Interviewer: The target is Chlamydia 2-C-methyl-D-erythritol 4-phosphate cytidylyltransferase.

Target sequence: MDPKCSLILLSGGKGERFGANQPKQYLPFQGEPLILHALKTALHIPEITEVIVVCDVSYRHIFEGFPVKFAESGKRRQDSVFSGLQHVSNPWVLIHDGVRPFIYPDEVTELIAVAQQTGAATLVSNVPYTIKQRHPVKTLDRDALSIVHTPQCVKTEILSAGLEFASREGITLVDDTQAAELLDIPVSLVSSKHPQIKITYPEDLTIAHALL

Starting binder: LALHERMIANLAEVLRNIIRKIERGARGETGMTPAEFQRKVKLAQSVGRYLKEKQEELPRREREAARQ

Predicted structure:
Amino acid sequence: MDPKCSLILLSGGKGERFGANQPKQYLPFQGEPLILHALKTALHIPEITEVIVVCDVSYRHIFEGFPVKFAESGKRRQDSVFSGLQHVSNPWVLIHDGVRPFIYPDEVTELIAVAQQTGAATLVSNVPYTIKQRHPVKTLDRDALSIVHTPQCVKTEILSAGLEFASREGITLVDDTQAAELLDIPVSLVSSKHPQIKITYPEDLTIAHALL
Amino acid sequence: LALHERMIANLAEVLRNIIRKIERGARGETGMTPAEFQRKVKLAQSVGRYLKEKQEELPRREREAARQ
């Protein structure tokens, strides 16, 4: 029965940044809000036995009829993760960005298994472009770098301790596995075998549709 | 309460592992740079203070749990 995981699905609304726009995770995709595509996939993954949606209360109606728990979004991404974590009852937690419509069950199964070896793992892909550091100007070795995606998997106690430690030390986290790094716990990298997309611009919806 | 106790146990294990790495580094066994050594010492100090804080919270959390 192990590994049982909880999923924290991040859906923090950025309501007023651009006025008329609704949050990207709720834009139509396949005839329904984008975030529901990932949610439906996640609910069919056997290892995921609990889902916590972190969103503003005004958007909870989008999830009506789904077997999910709710938590309030926080000021920072890490505060939203911490909020969702208060509802987690499993020893392992997956964290996923609500603007990423695709979850692939084969990768999730591998991610969980790998995370159990070291305490934390993240989905990654290779860097396809040359990367320059700005200050000083320098070409980086892209073979020594990875692009980080979600889902990410962390032992619940490690994530909780790392988030509280970050808060105490005034540290803003960039990704969820950095909570493990702060505690000197190694993070394993799991290479994705599928296209990865995060909806940032409206054009990304067209790309996401083409990946169906 | 149970999550708090597990956090204390995990932080204690984390601290022991950091200290072990510091001791190996001090003996020259790991190739650790001077900068890495100092960073781990600072980390051990910060984790140690945090662990002490969580341990000091335990009696209060036990009383709160007993009222439920």

Designer: All structures here are predicted, and every change in binding is computed from them rather than measured.

Interviewer: What does L3G do, in the binder's first helix?

Designer: It ranks about the same, so the starting binder remains the working design. Leu3 only grazes the target's Glu157, and glycine makes no lasting contact, so there seems little to lose.

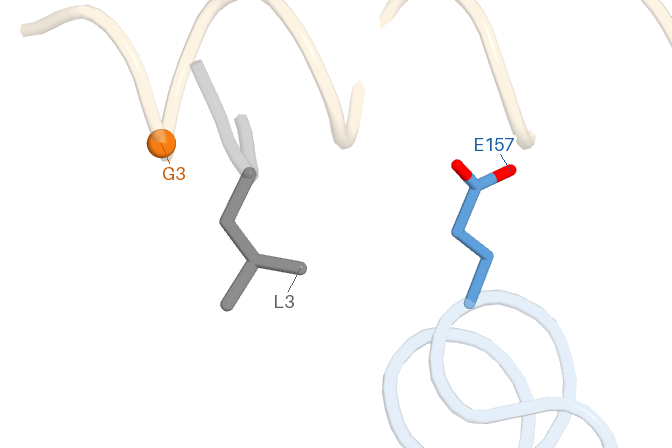
L3G beside target Glu157, with the old side chain gray, the new one orange and target residues blue. The close-ups each come from a single predicted structure, whose polar contacts are dashed; the text goes by what most predictions agree on, which may be fewer bonds.

Interviewer: And L43P, in the second helix?

Designer: It ranks far worse. Leu43 rests against the target's Phe165 and Asp184, whereas the proline variant has no reliably predicted placement. Proline probably disrupts the helix as well as removing that packing.

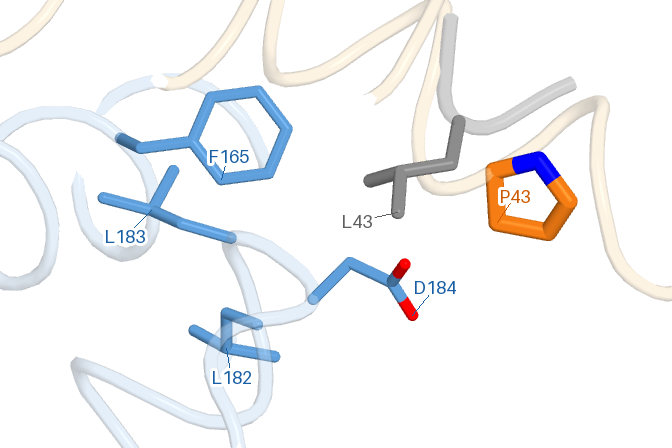
L43P overlaid on the earlier pose, near target Phe165 and Asp184.

Interviewer: What about L3Y?

Designer: It is predicted to bind better and joins the working design. Where leucine brushes the target's Glu157, tyrosine hydrogen-bonds to Ser160 and Glu164 and lies against the latter. Its reach and hydroxyl seem to suit this polar patch.

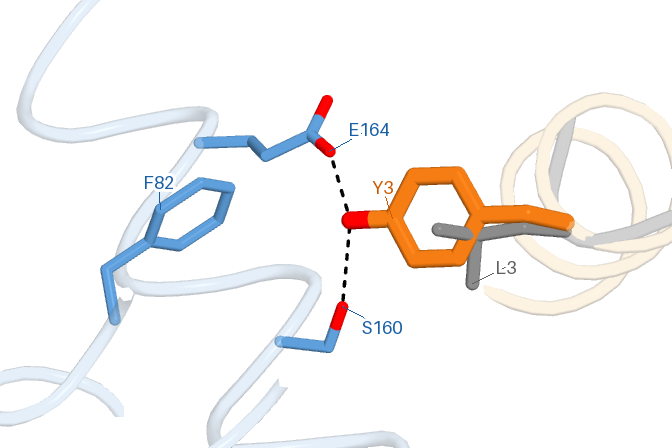
L3Y near target Ser160 and Glu164, with the old binder overlaid on the new pose.

Interviewer: How does K40F fare?

Designer: Far worse in the ranking. Lys40, on the second helix, forms a salt bridge with the target's Asp184. Phenylalanine cannot pair with that charge, which may be partly why no dependable binding arrangement emerges.

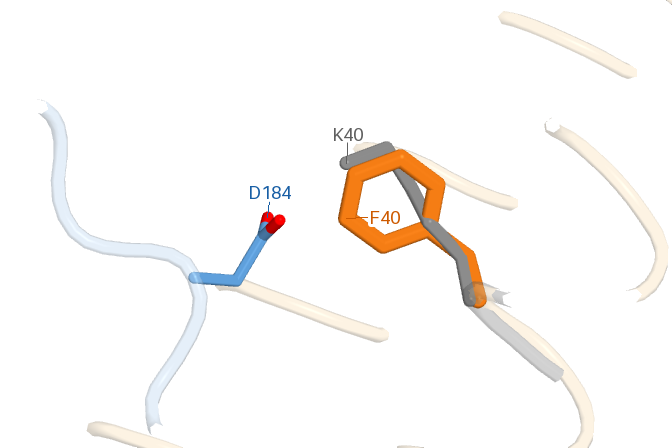
K40F overlaid on the earlier pose, beside target Asp184.

Interviewer: And V14M, in the first helix?

Designer: The predicted effect is strongly negative. Val14 sits against the target's Leu183, and with methionine the binder's placement becomes uncertain. The longer side chain may not fit.

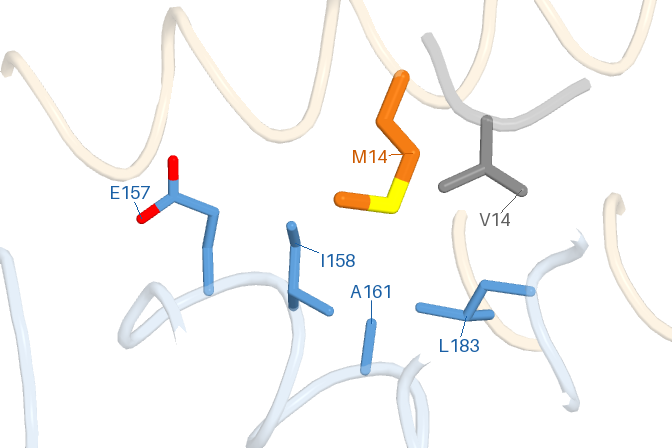
V14M near target Ile158, Ala161 and Leu183.

Interviewer: What happens with Y3M and M7I together?

Designer: The pair ranks about level and is not kept. Met3 trades tyrosine's hydrogen bonds for packing against the target's Thr156 and Glu157. A turn along, Met7 meets target Ser160, Ala161 and Glu164, while Ile7 meets Glu157 and Ser160. Added packing elsewhere may help offset the lost bonds.

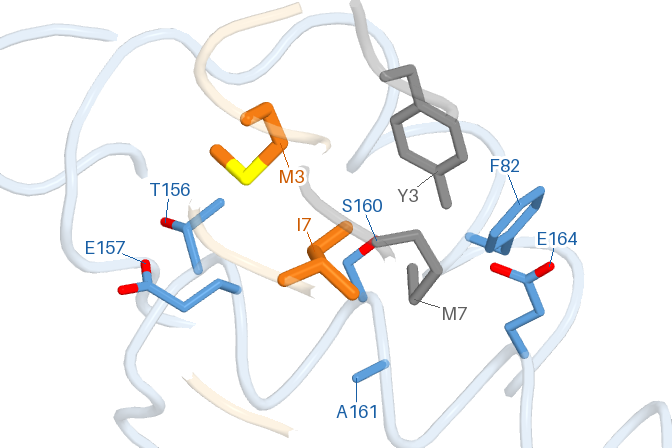
Y3M and M7I near target Thr156, Glu157, Ser160 and Glu164.

Interviewer: And L11F with K40I?

Designer: That step is expected to hurt. Leu11 hardly reaches the target's Ala161, while Phe11 contacts Ala161, Glu164 and Phe165. Ile40 touches target Asp184 without lysine's salt bridge, and the binder's Tyr50 loses its hydrogen bond to target Glu164. Either substitution could be responsible.

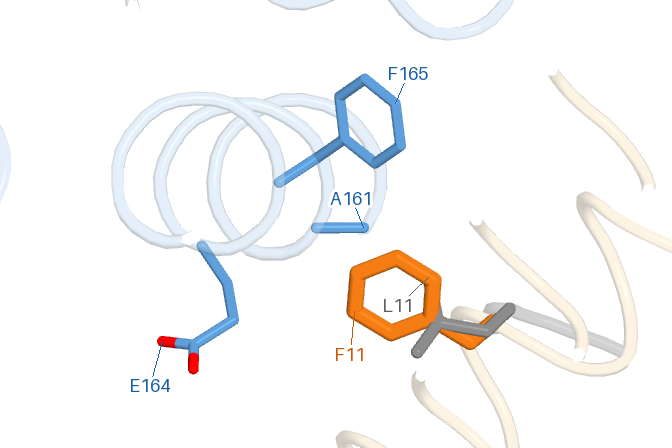
L11F near target Ala161, Glu164 and Phe165.

Interviewer: What about Y3M alone?

Designer: It ranks worse. The hydrogen bonds to target Ser160 and Glu164 disappear, and methionine finds no stable partner. This suggests that M7I compensates in the earlier pair.

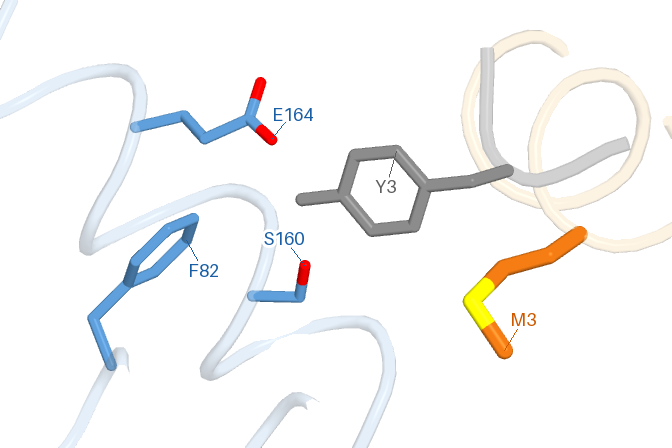
Y3M near target Phe82, Ser160 and Glu164.

Interviewer: And Y3H?

Designer: It is predicted to diminish binding. Histidine only skims the target's Ser160 and Glu164, perhaps because it is too short to reproduce tyrosine's hydrogen bonds.

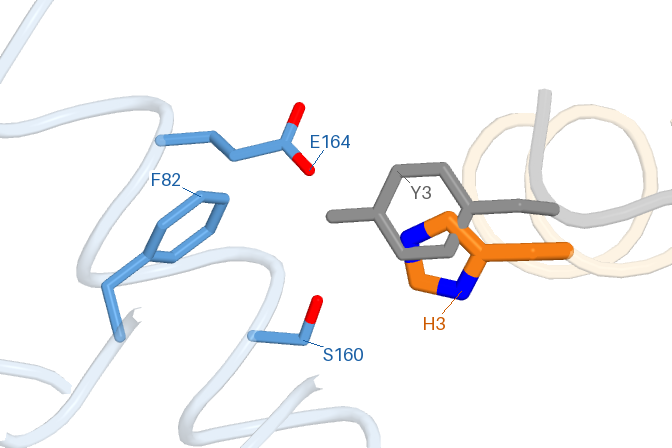
Y3H near target Phe82, Ser160 and Glu164.

Interviewer: What does Y50F do, in the second helix?

Designer: The predicted effect is positive, and it is carried forward. The ring still lies against the target's Glu164, Phe165 and Arg168 but gives up its hydrogen bond to Glu164. The binder's Glu53 also gains packing with target Arg168. Apparently the ring matters more here than the hydroxyl, which can be costly to strip of water.

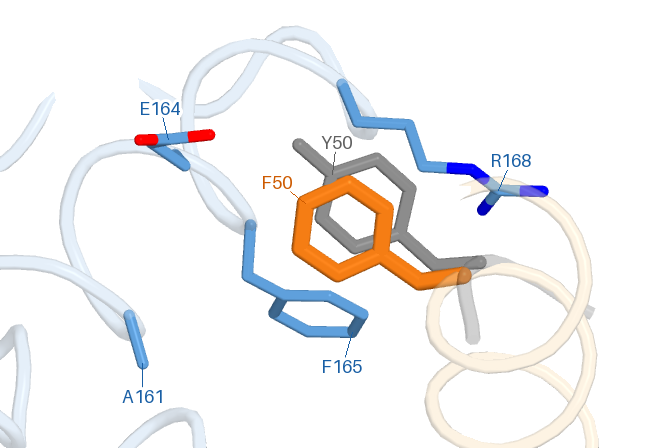
Y50F near target Glu164, Phe165 and Arg168.

Interviewer: How about L11R?

Designer: It ranks far worse. Leu11 makes only glancing contact with the target's Ala161, yet the arginine variant cannot be placed with confidence. That faint contact does not explain the loss, though a long, charged side chain may be hard to accommodate.

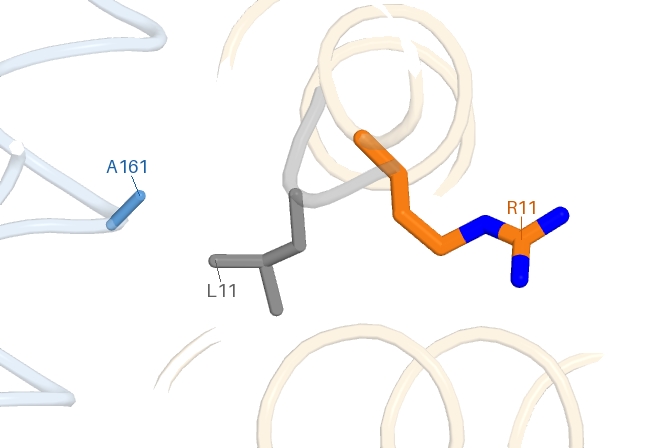
L11R beside target Ala161.

Interviewer: And K21V, further along the first helix?

Designer: It is predicted to bind worse. Lys21 forms a salt bridge with the target's Asp184 and hydrogen-bonds to its backbone. Short, uncharged valine does neither, which probably accounts for the drop.

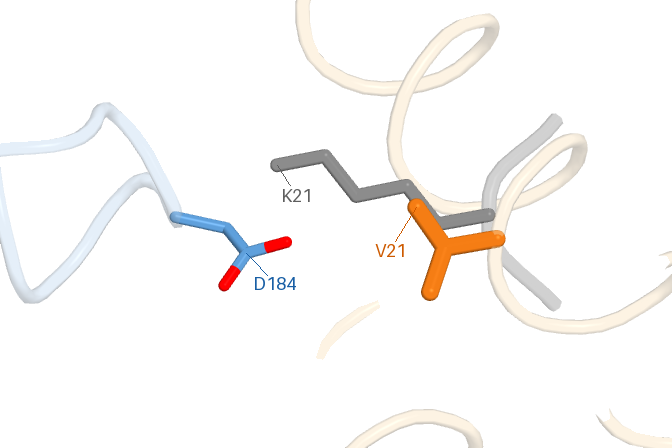
K21V beside target Asp184.

Interviewer: What about E53K, in the second helix?

Designer: That is expected to hurt. Glu53 leans on the target's Arg168 and forms a salt bridge with it. Lysine puts a positive charge there, presumably turning attraction into repulsion.

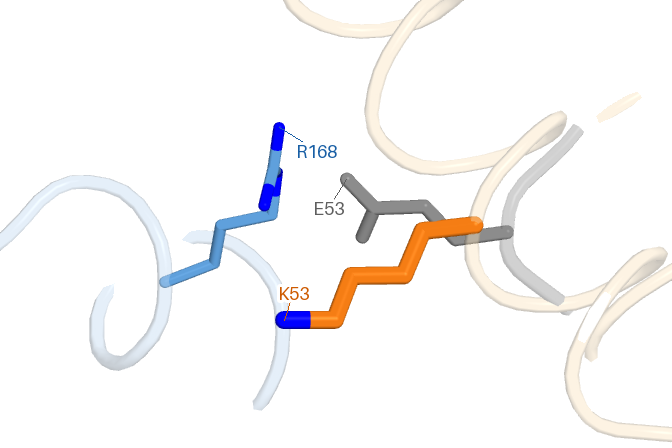
E53K beside target Arg168.

Interviewer: How do N10L and G25A fare together, both in the first helix?

Designer: They rank better, and both enter the working design. Asn10 touches the target's Glu157 and hydrogen-bonds to its backbone, while Leu10 drops that bond and packs against Glu157 and Ile158. The binder's Lys21 also loses its backbone hydrogen bond. Position 25 has no persistent target contact either way, but alanine generally favors helices more than glycine does, so either substitution could contribute.

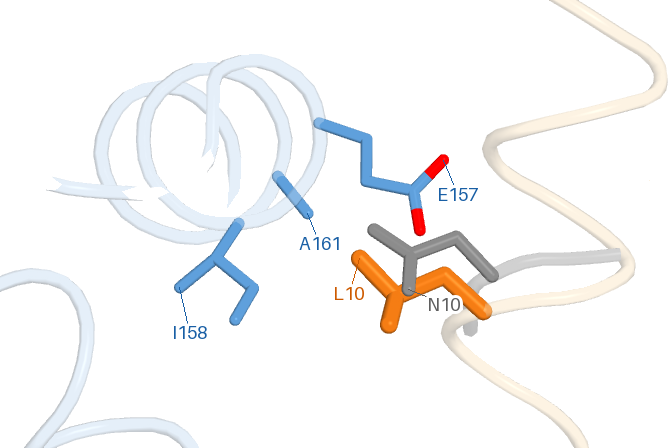
N10L near target Glu157, Ile158 and Ala161.

Interviewer: And I18Y, in the same helix?

Designer: It is predicted to bind far worse. Ile18 rests on the target's Asp184. Tyrosine keeps that contact, adds Leu183 and hydrogen-bonds to the backbone of Leu182, while the binder's Leu43 loses touch with Asp184. Crowding is possible, but the contacts do not explain so large a fall.

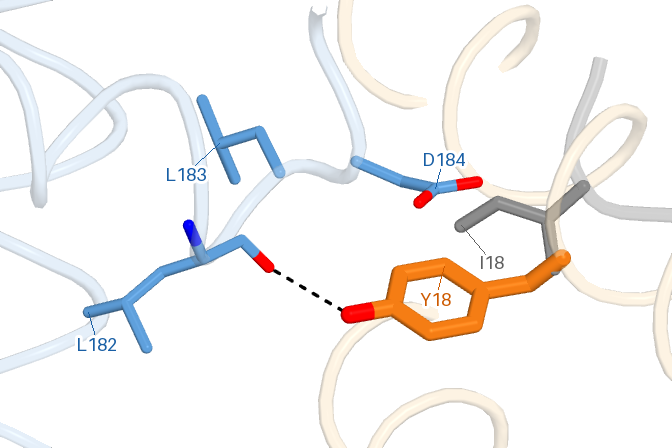
I18Y near target Leu182, Leu183 and Asp184.

Interviewer: What does Y3L do?

Designer: It is predicted to boost binding, so leucine returns to the working design. Tyrosine at this stage touches the target's Ser160 and hydrogen-bonds only to Glu164. Leucine instead settles against target Thr156 and Glu157. The binder's Arg6 and Met7 gain packing with Glu157, and Arg6 forms a salt bridge with it. The intervening substitutions seem to have changed what position 3 prefers.

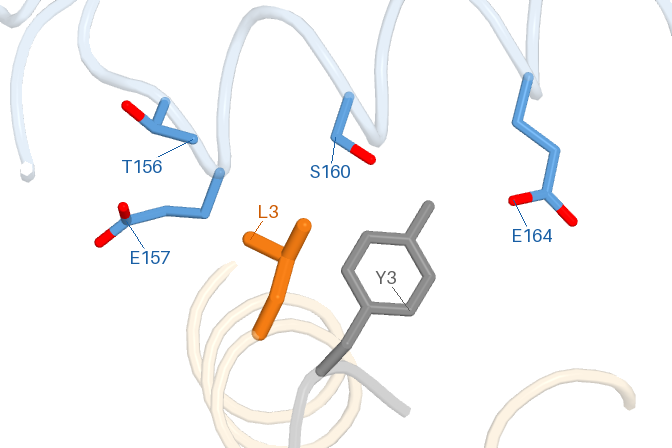
Y3L near target Thr156, Glu157, Ser160 and Glu164.

Interviewer: And M7E with K40R?

Designer: The predicted effect is neutral, and neither is kept. Met7 lies against the target's Glu157, Ser160 and Ala161. Glu7 keeps the Glu157 contact and hydrogen-bonds to Ser160, but approaches negatively charged Glu164. Arg40 preserves the salt bridge to target Asp184, which the binder's Arg39 now also pairs with. Gains and costs may cancel.

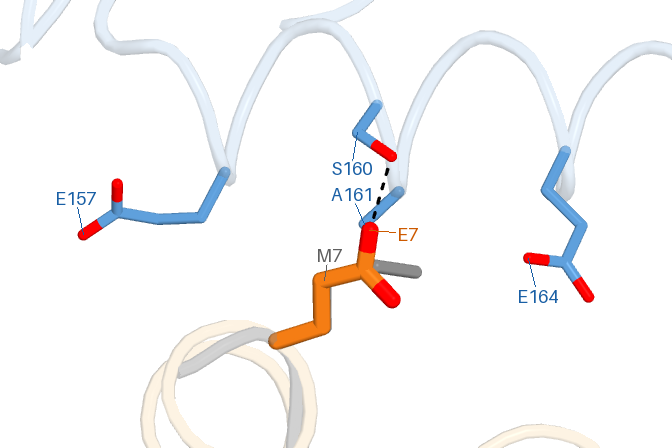
M7E near target Glu157, Ser160, Ala161 and Glu164.

Interviewer: What about S46Y, in the second helix?

Designer: It ranks worse. Ser46 touches the target's Phe165, and tyrosine reaches Glu169 as well. However, the binder's Val47 and Phe50 both lose contact with Phe165, suggesting that the new ring displaces useful packing.

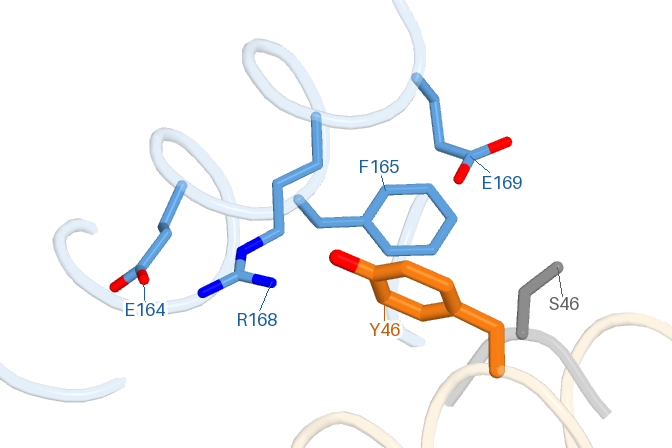
S46Y near target Phe165, Arg168 and Glu169.

Interviewer: Which design is best overall?

Designer: The one carrying N10L, G25A and Y50F, with its original Leu3 restored. It ranks far better than the start, and its interface is confidently predicted.

Its sequence: LALHERMIALLAEVLRNIIRKIERAARGETGMTPAEFQRKVKLAQSVGRFLKEKQEELPRREREAARQ

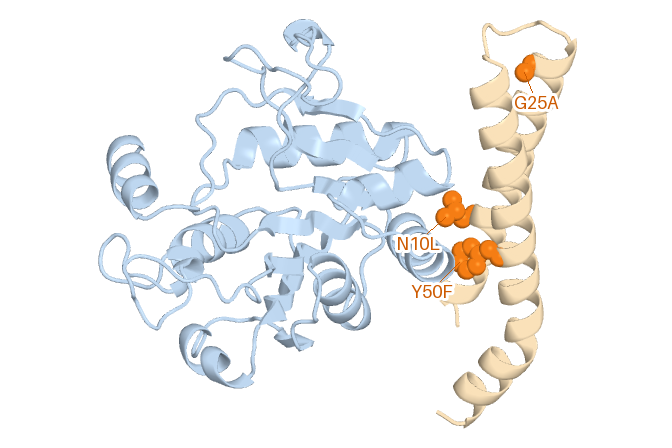
The final complex, with the target pale blue, the binder pale orange and side chains that differ from the start as orange spheres.

Interviewer: What does this target want from a binder?

Designer: The predictions favor nonpolar packing bordered by complementary charges. On the binder's first helix, Leu3, Met7 and Leu10 cover the target's surface from Thr156 to Ala161, although the choice between leucine and tyrosine at position 3 depends on context. Compact Val14 and Ile18 meet the target's Leu183 to Ile185. On the second helix, Leu43, small Ser46, Val47 and aromatic Phe50 gather around target Phe165.

For charges, they favor positive binder residues at 21 and 40 facing target Asp184, and a negative one at 53 facing target Arg168. The binder's Arg6 and Lys54 pair with target Glu157 and Glu164 respectively, though no step tests them.

They disfavor proline at binder position 43, arginine at 11, removing or reversing the tested charges, and the larger side chains tried at 14, 18 and 46, even where these add contacts.